Target, the bacterial RelE toxin of the RelEB toxin-antitoxin system: MRRVFKTRHFARWMRKTELTDAGLCQAVEEMAAGLIDADLGGGVVKKRVGLAGRGKRGGARTLIATNKGDRWFFVYGFEKNERANIDDEELEALQDLAADLLARPARQLDESVADGTLQEICHDKRA

Starting design, a minibinder of 65 residues: VDTRPVKDLAEAFLRFPHWELFRAARREAKRIFRRAGRPPRGREFRRLKGQLLQRFYLEAVAAAQ

A model of the two together, with the target as the first chain:
């Protein structure tokens, strides 16, 4: 079953943007269909998330820890006017985080949602 | 403040979501492993990073009080 999450770090940054959870969920649908902007390796992908018809140029860039299947964690985000890209040190740090996040069993993820250290979004409603 | 020891890097970052300390913990863990002649990768390395992130965060909170 596909599950999608935001870390508290990402959620705090996101509140300062015009991004919405709906926009993130659409981005996951696109990525699941193979539409990613870059596969950075180590379980980390990059995806531009569009704003709802407005916002800063090019929307937001997000970094996602994922197995490209049933687990999707939004872990870092920036807008183009904040910075052009993350550096190699930051990517390596995210890849290490991704290794641990993607190894977590469902029970541990449920505990993190319950205590608020992860926010679960895109509750799957199979058609 | 929750002081329970973290088990790995993900637990540490989920509980102590501070980007600059997360990066600092990684740099220190690399320095420690390199000094010991160990490759900076794998589960033990990530566990050390998590422990350092928790320590740095709790120290920063204590210093602000």

The site is largely helical. Along one stretch of the target, the acidic Glu89, Glu90, Glu92, Asp96 and Asp100 are interspersed with the nonpolar Ala93, Leu94, Leu97 and Leu101. The target's Thr7, Arg8, His9, Tyr76, Arg104 and Leu118 extend this surface, which the binder meets with three helices and adjoining loops.

All structures and outcomes here are computed predictions, with no binding measured. Each mutant is made from and compared with the reference, the best design so far, which is initially the starting design. Mutations are always in the binder.

## Mutant 1: position 22

For the phenylalanine 22 to serine mutant, we expect much weaker binding than for the reference. Phe22, in helix 2, rests on the target's Ala93 and Leu97, whereas the serine mutant cannot be placed reliably on the target. A small hydroxyl side chain probably leaves this nonpolar patch uncovered.

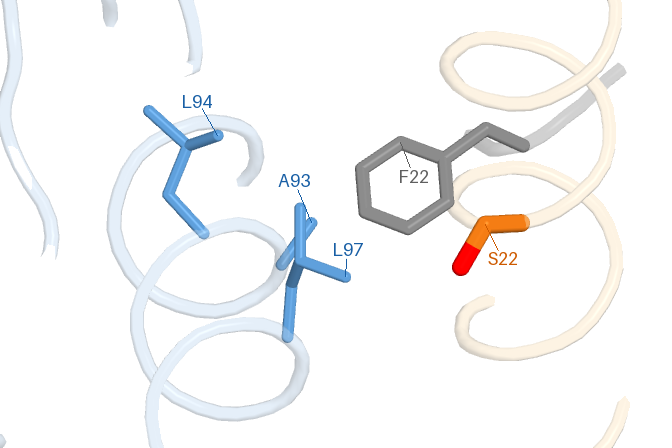
Phenylalanine 22 to serine, overlaid on the reference pose, with the old side chain in gray, the new in orange, and target Ala93, Leu94 and Leu97 in blue. Each close-up shows one of several predicted models, with close polar atoms joined by dashes; the text goes by what most predictions agree on, which may be fewer bonds.

## Mutant 2: position 10

Changing alanine 10 to tyrosine gives a binder predicted to hold the target far less tightly. In helix 1, Ala10 fits against target Asp100 and Leu101 while its backbone hydrogen-bonds to Asp100. No dependable complex emerges with tyrosine, suggesting that the helix approaches too closely here to admit a ring.

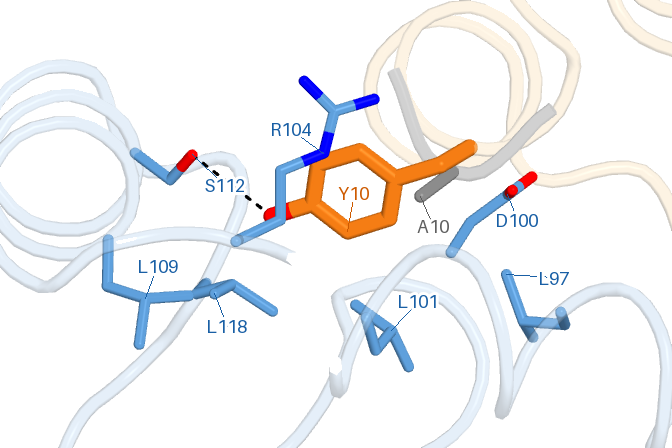
Alanine 10 to tyrosine, among target residues including Asp100, Leu101 and Arg104.

## Mutant 3: positions 8, 9 and 17

The computed effect of aspartate 8 to tryptophan, leucine 9 to lysine and proline 17 to isoleucine is strongly negative. In the reference, the loop residue Asp8 forms a salt bridge with target Arg104, Leu9 in helix 1 lies against target Asp96 and Leu97, and Pro17 in the next loop meets target Arg8 and His9. The mutant's placement is uncertain, and the changes in charge, bulk and loop rigidity cannot be separated.

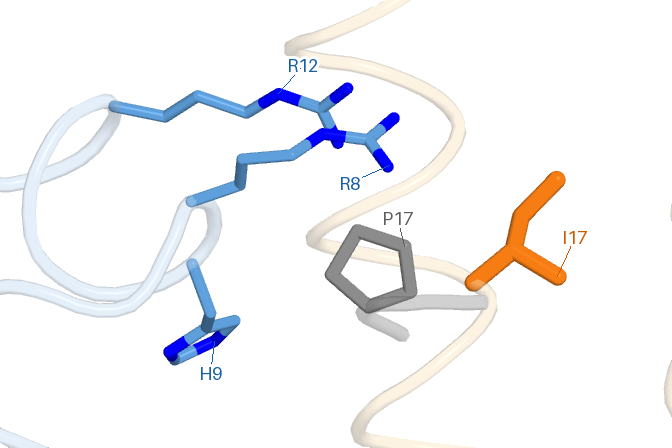
Proline 17 to isoleucine, overlaid on the reference pose beside target Arg8, His9 and Arg12.

## Mutant 4: position 8

With aspartate 8 to glutamate, predicted binding comes out much weaker. Asp8 pairs with target Arg104 but also sits close to the like charge of target Asp100. An extra methylene may upset this balance of attraction and repulsion, although the modelled complex is too uncertain to show it.

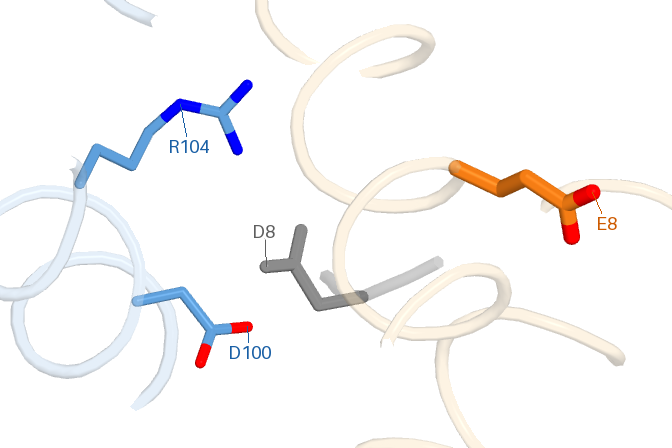
Aspartate 8 to glutamate, overlaid on the reference pose with target Asp100 and Arg104.

## Mutant 5: positions 10, 14 and 45

For alanine 10 to lysine, leucine 14 to phenylalanine and phenylalanine 45 to isoleucine together, we expect far weaker binding. Leu14, in helix 1, nestles among target Thr7, Leu101 and Leu118, while Phe45 in helix 3 only grazes target Asp96. The mutant has no well-defined binding mode. Crowding at position 10 would agree with mutant 2, but the other mutations may contribute.

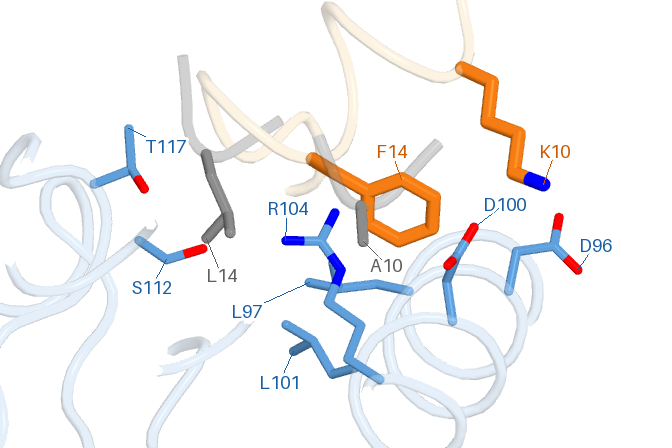
Leucine 14 to phenylalanine and alanine 10 to lysine, near target Leu97, Asp100, Leu101 and Arg104.

## Mutant 6: positions 14, 22 and 49

A binder carrying leucine 14 to phenylalanine, phenylalanine 22 to tryptophan and lysine 49 to leucine is predicted to bind less tightly than the reference. Phe14 gives up the leucine's partners and lies against target Arg8, His9 and Arg12. Trp22 retains target Ala93 but loses Leu97, and Leu49 in helix 3 touches target Asp96 without the lysine's salt bridge. The loss of either nonpolar contact or charge pairing could be responsible.

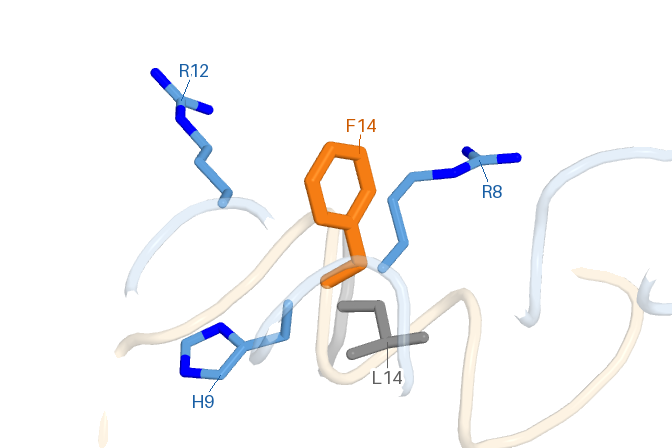
Leucine 14 to phenylalanine beside target Arg8, His9 and Arg12, with the reference binder overlaid on the new pose.

## Mutant 7: positions 9, 23 and 27

The modelled effect of leucine 9 to lysine, arginine 23 to histidine and arginine 27 to tyrosine is strongly negative. From helix 2, Arg23 forms salt bridges with target Asp87, Glu89 and Glu90, and Arg27 with Glu89. The mutant yields no trustworthy arrangement. As in mutant 3, a charge at position 9 may sit poorly beside target Leu97, but that mutation is not tested alone.

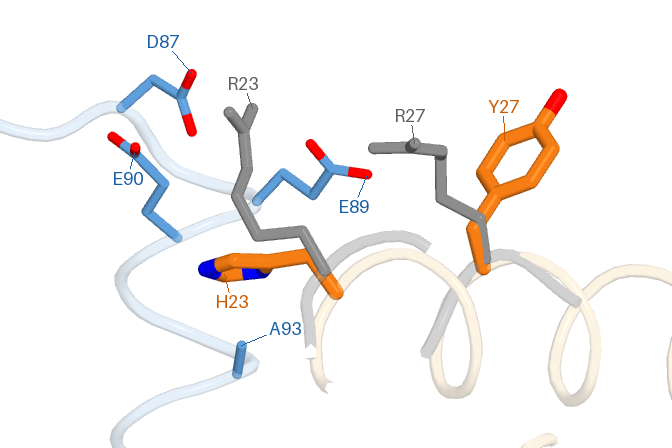
Arginine 23 to histidine and arginine 27 to tyrosine, overlaid on the reference pose with target Asp87, Glu89, Glu90 and Ala93.

## Mutant 8: positions 9, 23 and 27

With leucine 9 to tyrosine, arginine 23 to glutamine and arginine 27 to histidine, predicted binding comes out much stronger. Tyr9 keeps the contact with target Asp96 and the backbone hydrogen bond to Asp100, though not the contact with Leu97. Gln23 still rests on target Glu90, His27 has no steady partner, and the salt bridges of both arginines disappear. The binder's Arg46 also loses packing.

These contacts do not explain the gain, and no single mutation can take the credit. All three are carried forward in the new reference.

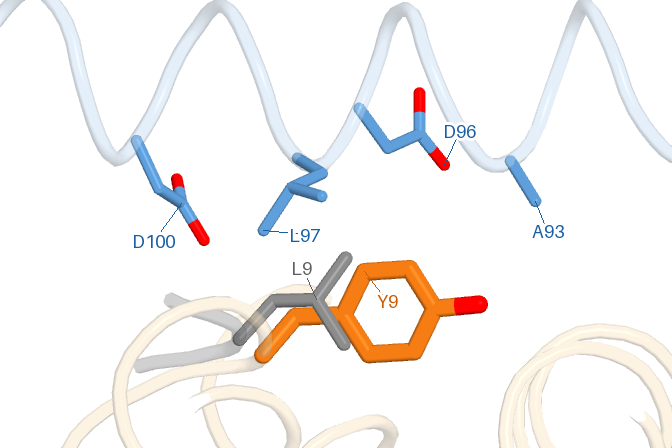
Leucine 9 to tyrosine, with target Ala93, Asp96, Leu97 and Asp100.

## Mutant 9: positions 9, 14 and 26

For tyrosine 9 to tryptophan, leucine 14 to phenylalanine and arginine 26 to methionine, we expect binding far weaker than the new reference's. Trp9 adds contact with target Leu97 and a hydrogen bond to the backbone of Ala93. Phe14 loses target Thr7 but reaches Arg104, Ser112 and Thr117. In helix 2, Met26 stays against target Glu92 and Ala93, without the arginine's salt bridges to Glu92 and Asp96. The larger rings touch more residues, yet that need not mean a better fit, and the source of the loss is unresolved.

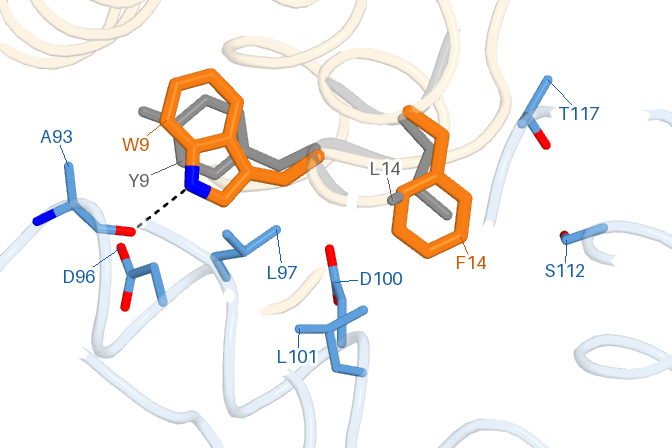
Leucine 14 to phenylalanine and tyrosine 9 to tryptophan, with target residues including Ala93, Leu97, Leu101 and Ser112.

## Mutant 10: position 49

The lysine 49 to arginine mutant is predicted to bind far less tightly than the reference. Lys49 forms a salt bridge with target Asp96, and arginine preserves it while also packing against that residue. The contacts offer no explanation for so large a penalty; conserving the charge is evidently not enough.

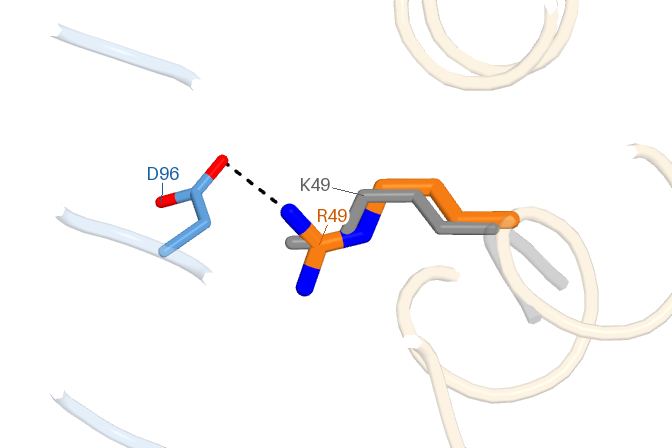
Lysine 49 to arginine, beside target Asp96.

## Mutant 11: position 19

The predicted effect of tryptophan 19 to leucine on binding is strongly negative. Trp19, in helix 2, contacts target His9, Tyr76, Glu90 and Leu94 and hydrogen-bonds to Glu90, spanning parts of the target that are distant in sequence. Leucine offers neither the broad ring nor its hydrogen-bond donor, which probably explains why the mutant finds no settled position.

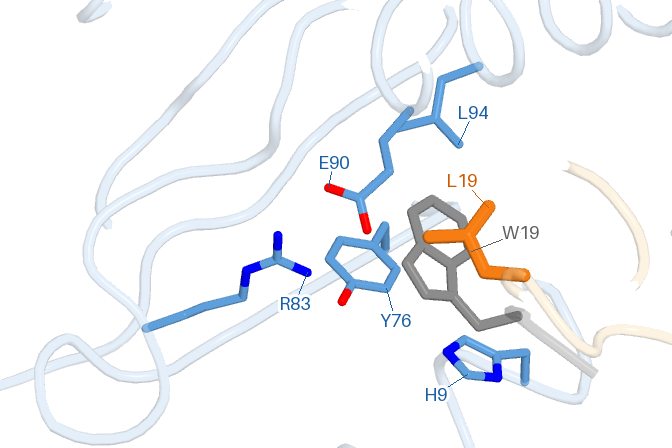
Tryptophan 19 to leucine, among target His9, Tyr76, Arg83, Glu90 and Leu94.

## Mutant 12: positions 7, 14 and 49

With lysine 7 to glutamate, leucine 14 to tyrosine and lysine 49 to isoleucine, computed binding comes out much weaker. The binder's Lys7, in a loop, has no lasting target contact. Tyrosine brings a bulky polar ring to the leucine's place by target Leu101 and Leu118, and isoleucine cannot pair with the charge of target Asp96. Both are plausible costs, but there is no reliable model of the complex to check them against.

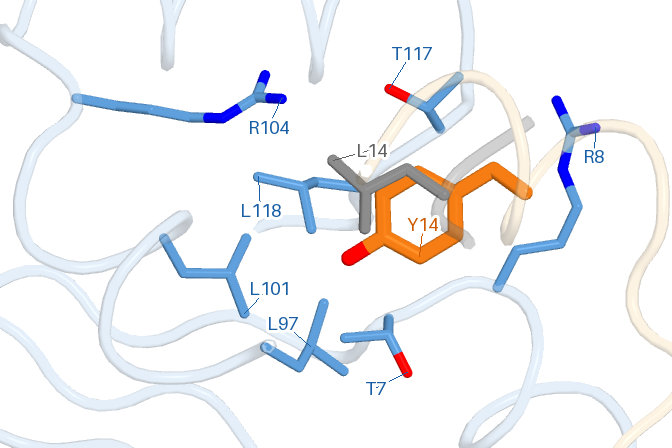
Leucine 14 to tyrosine, with target residues including Thr7, Arg8, Leu101 and Leu118.

## Mutant 13: position 8

For aspartate 8 to serine, we expect binding on par with the reference. Serine gives up the salt bridge to target Arg104 but replaces the repulsion from target Asp100 with a hydrogen bond. The backbones of binder Tyr9 and Ala10 lose their hydrogen bonds to Asp100, while binder Lys30 gains a salt bridge to target Glu89. Gains and losses appear to cancel, and Asp8 is retained.

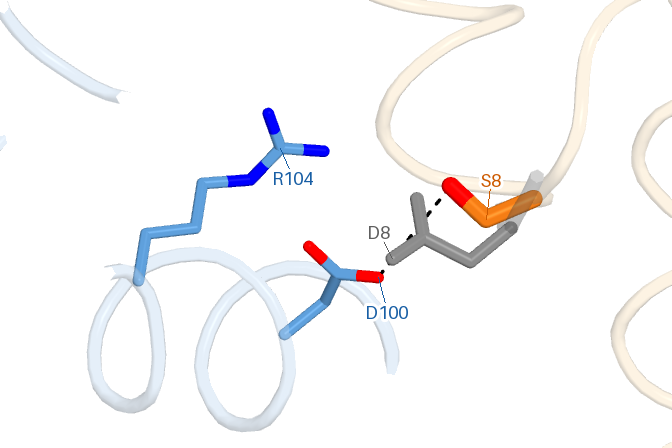
Aspartate 8 to serine, with target Asp100 and Arg104.

## Mutant 14: position 8

Changing aspartate 8 to arginine gives a binder predicted to hold the target much less tightly. Despite its complementary charge, the arginine hardly meets target Asp100, and the bridge to target Arg104 is gone. The same two backbone hydrogen bonds are lost as with serine, here with no new bond to compensate. Repulsion from Arg104 may add to the cost.

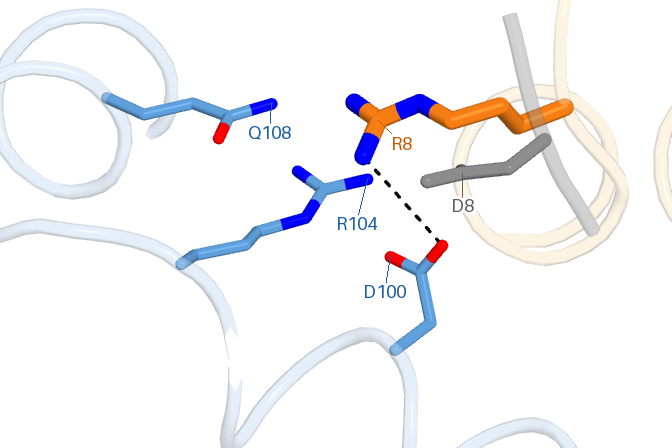
Aspartate 8 to arginine, with target Asp100, Arg104 and Gln108.

## Mutant 15: position 8

The computed effect of aspartate 8 to asparagine is about neutral. Like serine, asparagine trades the bridge to target Arg104 for a hydrogen bond to target Asp100, and the neighbouring backbone bonds are again lost. Set beside glutamate and arginine, this suggests that a short polar side chain matters more here than a particular charge. The reference is unchanged.

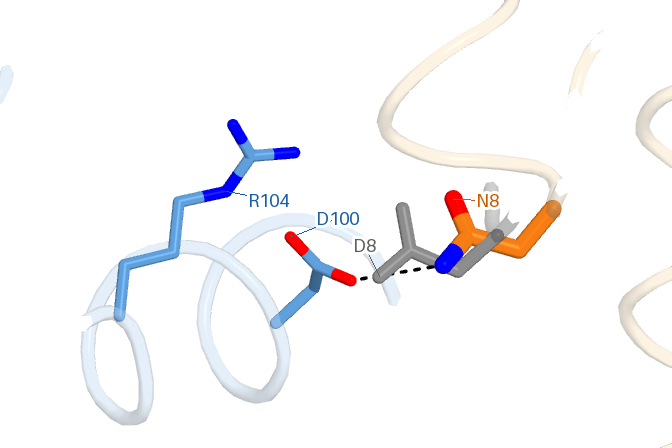
Aspartate 8 to asparagine, with target Asp100 and Arg104.

## Mutant 16: positions 10, 11 and 19

With alanine 10 to leucine, glutamate 11 to aspartate and tryptophan 19 to serine, predicted binding comes out far weaker. Glu11, in helix 1, only brushes target Arg104. The other mutations add bulk beside target Leu101 and remove the ring from target Tyr76 and Leu94, echoing mutants 2 and 11. Either could account for the lack of a convincing complex.

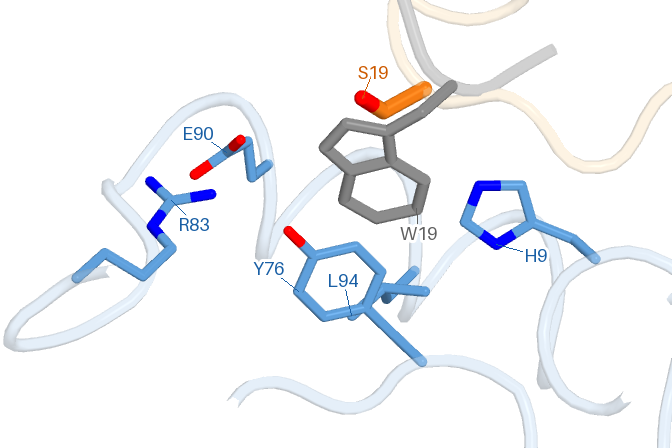
Tryptophan 19 to serine, overlaid on the reference pose near target His9, Tyr76, Glu90 and Leu94.

## Mutant 17: positions 17, 19 and 49

For proline 17 to glycine, tryptophan 19 to tyrosine and lysine 49 to phenylalanine, we expect much weaker binding. Glycine may loosen the loop that meets target Arg8, His9 and Arg12, tyrosine may not reproduce the tryptophan's bond to target Glu90, and phenylalanine cannot form a salt bridge with target Asp96. The bound geometry is uncertain, so these remain inferences.

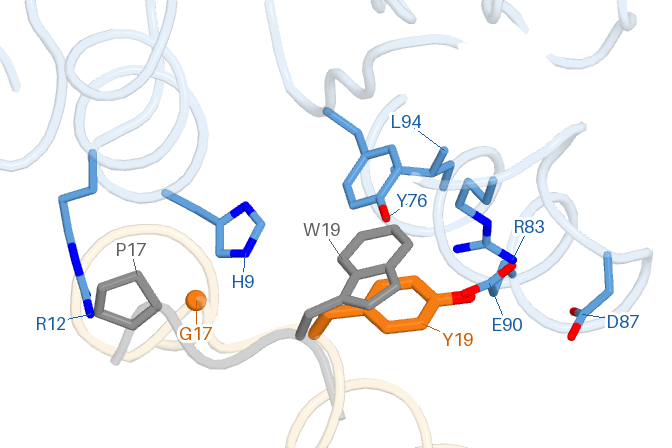
Tryptophan 19 to tyrosine and proline 17 to glycine, overlaid on the reference pose near target His9, Arg12, Tyr76 and Glu90.

## Mutant 18: position 26

The arginine 26 to histidine mutant is predicted to bind more tightly than the reference. His26 keeps the packing against target Glu92 and Ala93 and exchanges salt bridges with Glu92 and Asp96 for a hydrogen bond to Glu89. Elsewhere in the binder, Tyr9 gains contact with target Ala93, Phe22 reaches target Leu94, and Lys30 pairs with target Glu89. The compact ring may let its neighbours settle more closely. This mutant becomes the reference.

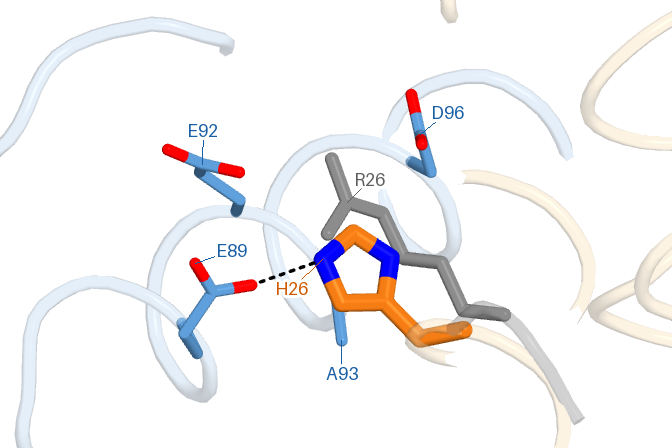
Arginine 26 to histidine, with target Glu89, Glu92, Ala93 and Asp96.

## The design and its site

Mutant 18 ranks highest in the series, with predicted binding far stronger than that of the starting design. It combines leucine 9 to tyrosine, arginine 23 to glutamine, arginine 26 to histidine and arginine 27 to histidine.

Its sequence: VDTRPVKDYAEAFLRFPHWELFQAAHHEAKRIFRRAGRPPRGREFRRLKGQLLQRFYLEAVAAAQ

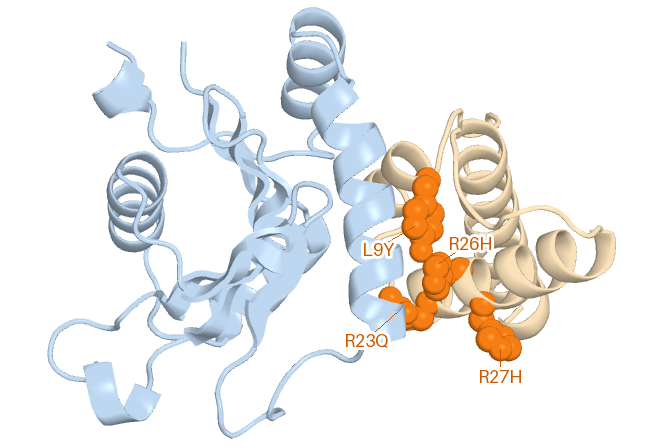
The whole final complex, with the target in pale blue, the binder in pale orange and the side chains that differ from the start as orange spheres.

The predictions favor an aromatic core on binder helix 2: Trp19 against target His9, Tyr76, Glu90 and Leu94, and Phe22 over target Ala93, Leu94 and Leu97. Beside target Asp100, they favor a short polar residue at binder position 8 (aspartate, serine or asparagine) and a small one at position 10. Leu14 and Pro17 are best retained in the binder, although their replacements are tested only in combination.

Around this core, the acidic surface does not simply reward positive charge. Lysine is preferred to arginine at binder position 49, opposite target Asp96, and histidine to arginine at 26, while Tyr9, Gln23 and His27 are favored as a set despite the loss of salt bridges. The predictions argue against long side chains at 8, bulk at 10 and smaller, nonaromatic replacements at 19 or 22, and less certainly against lysine at 9 and aromatic rings at 14.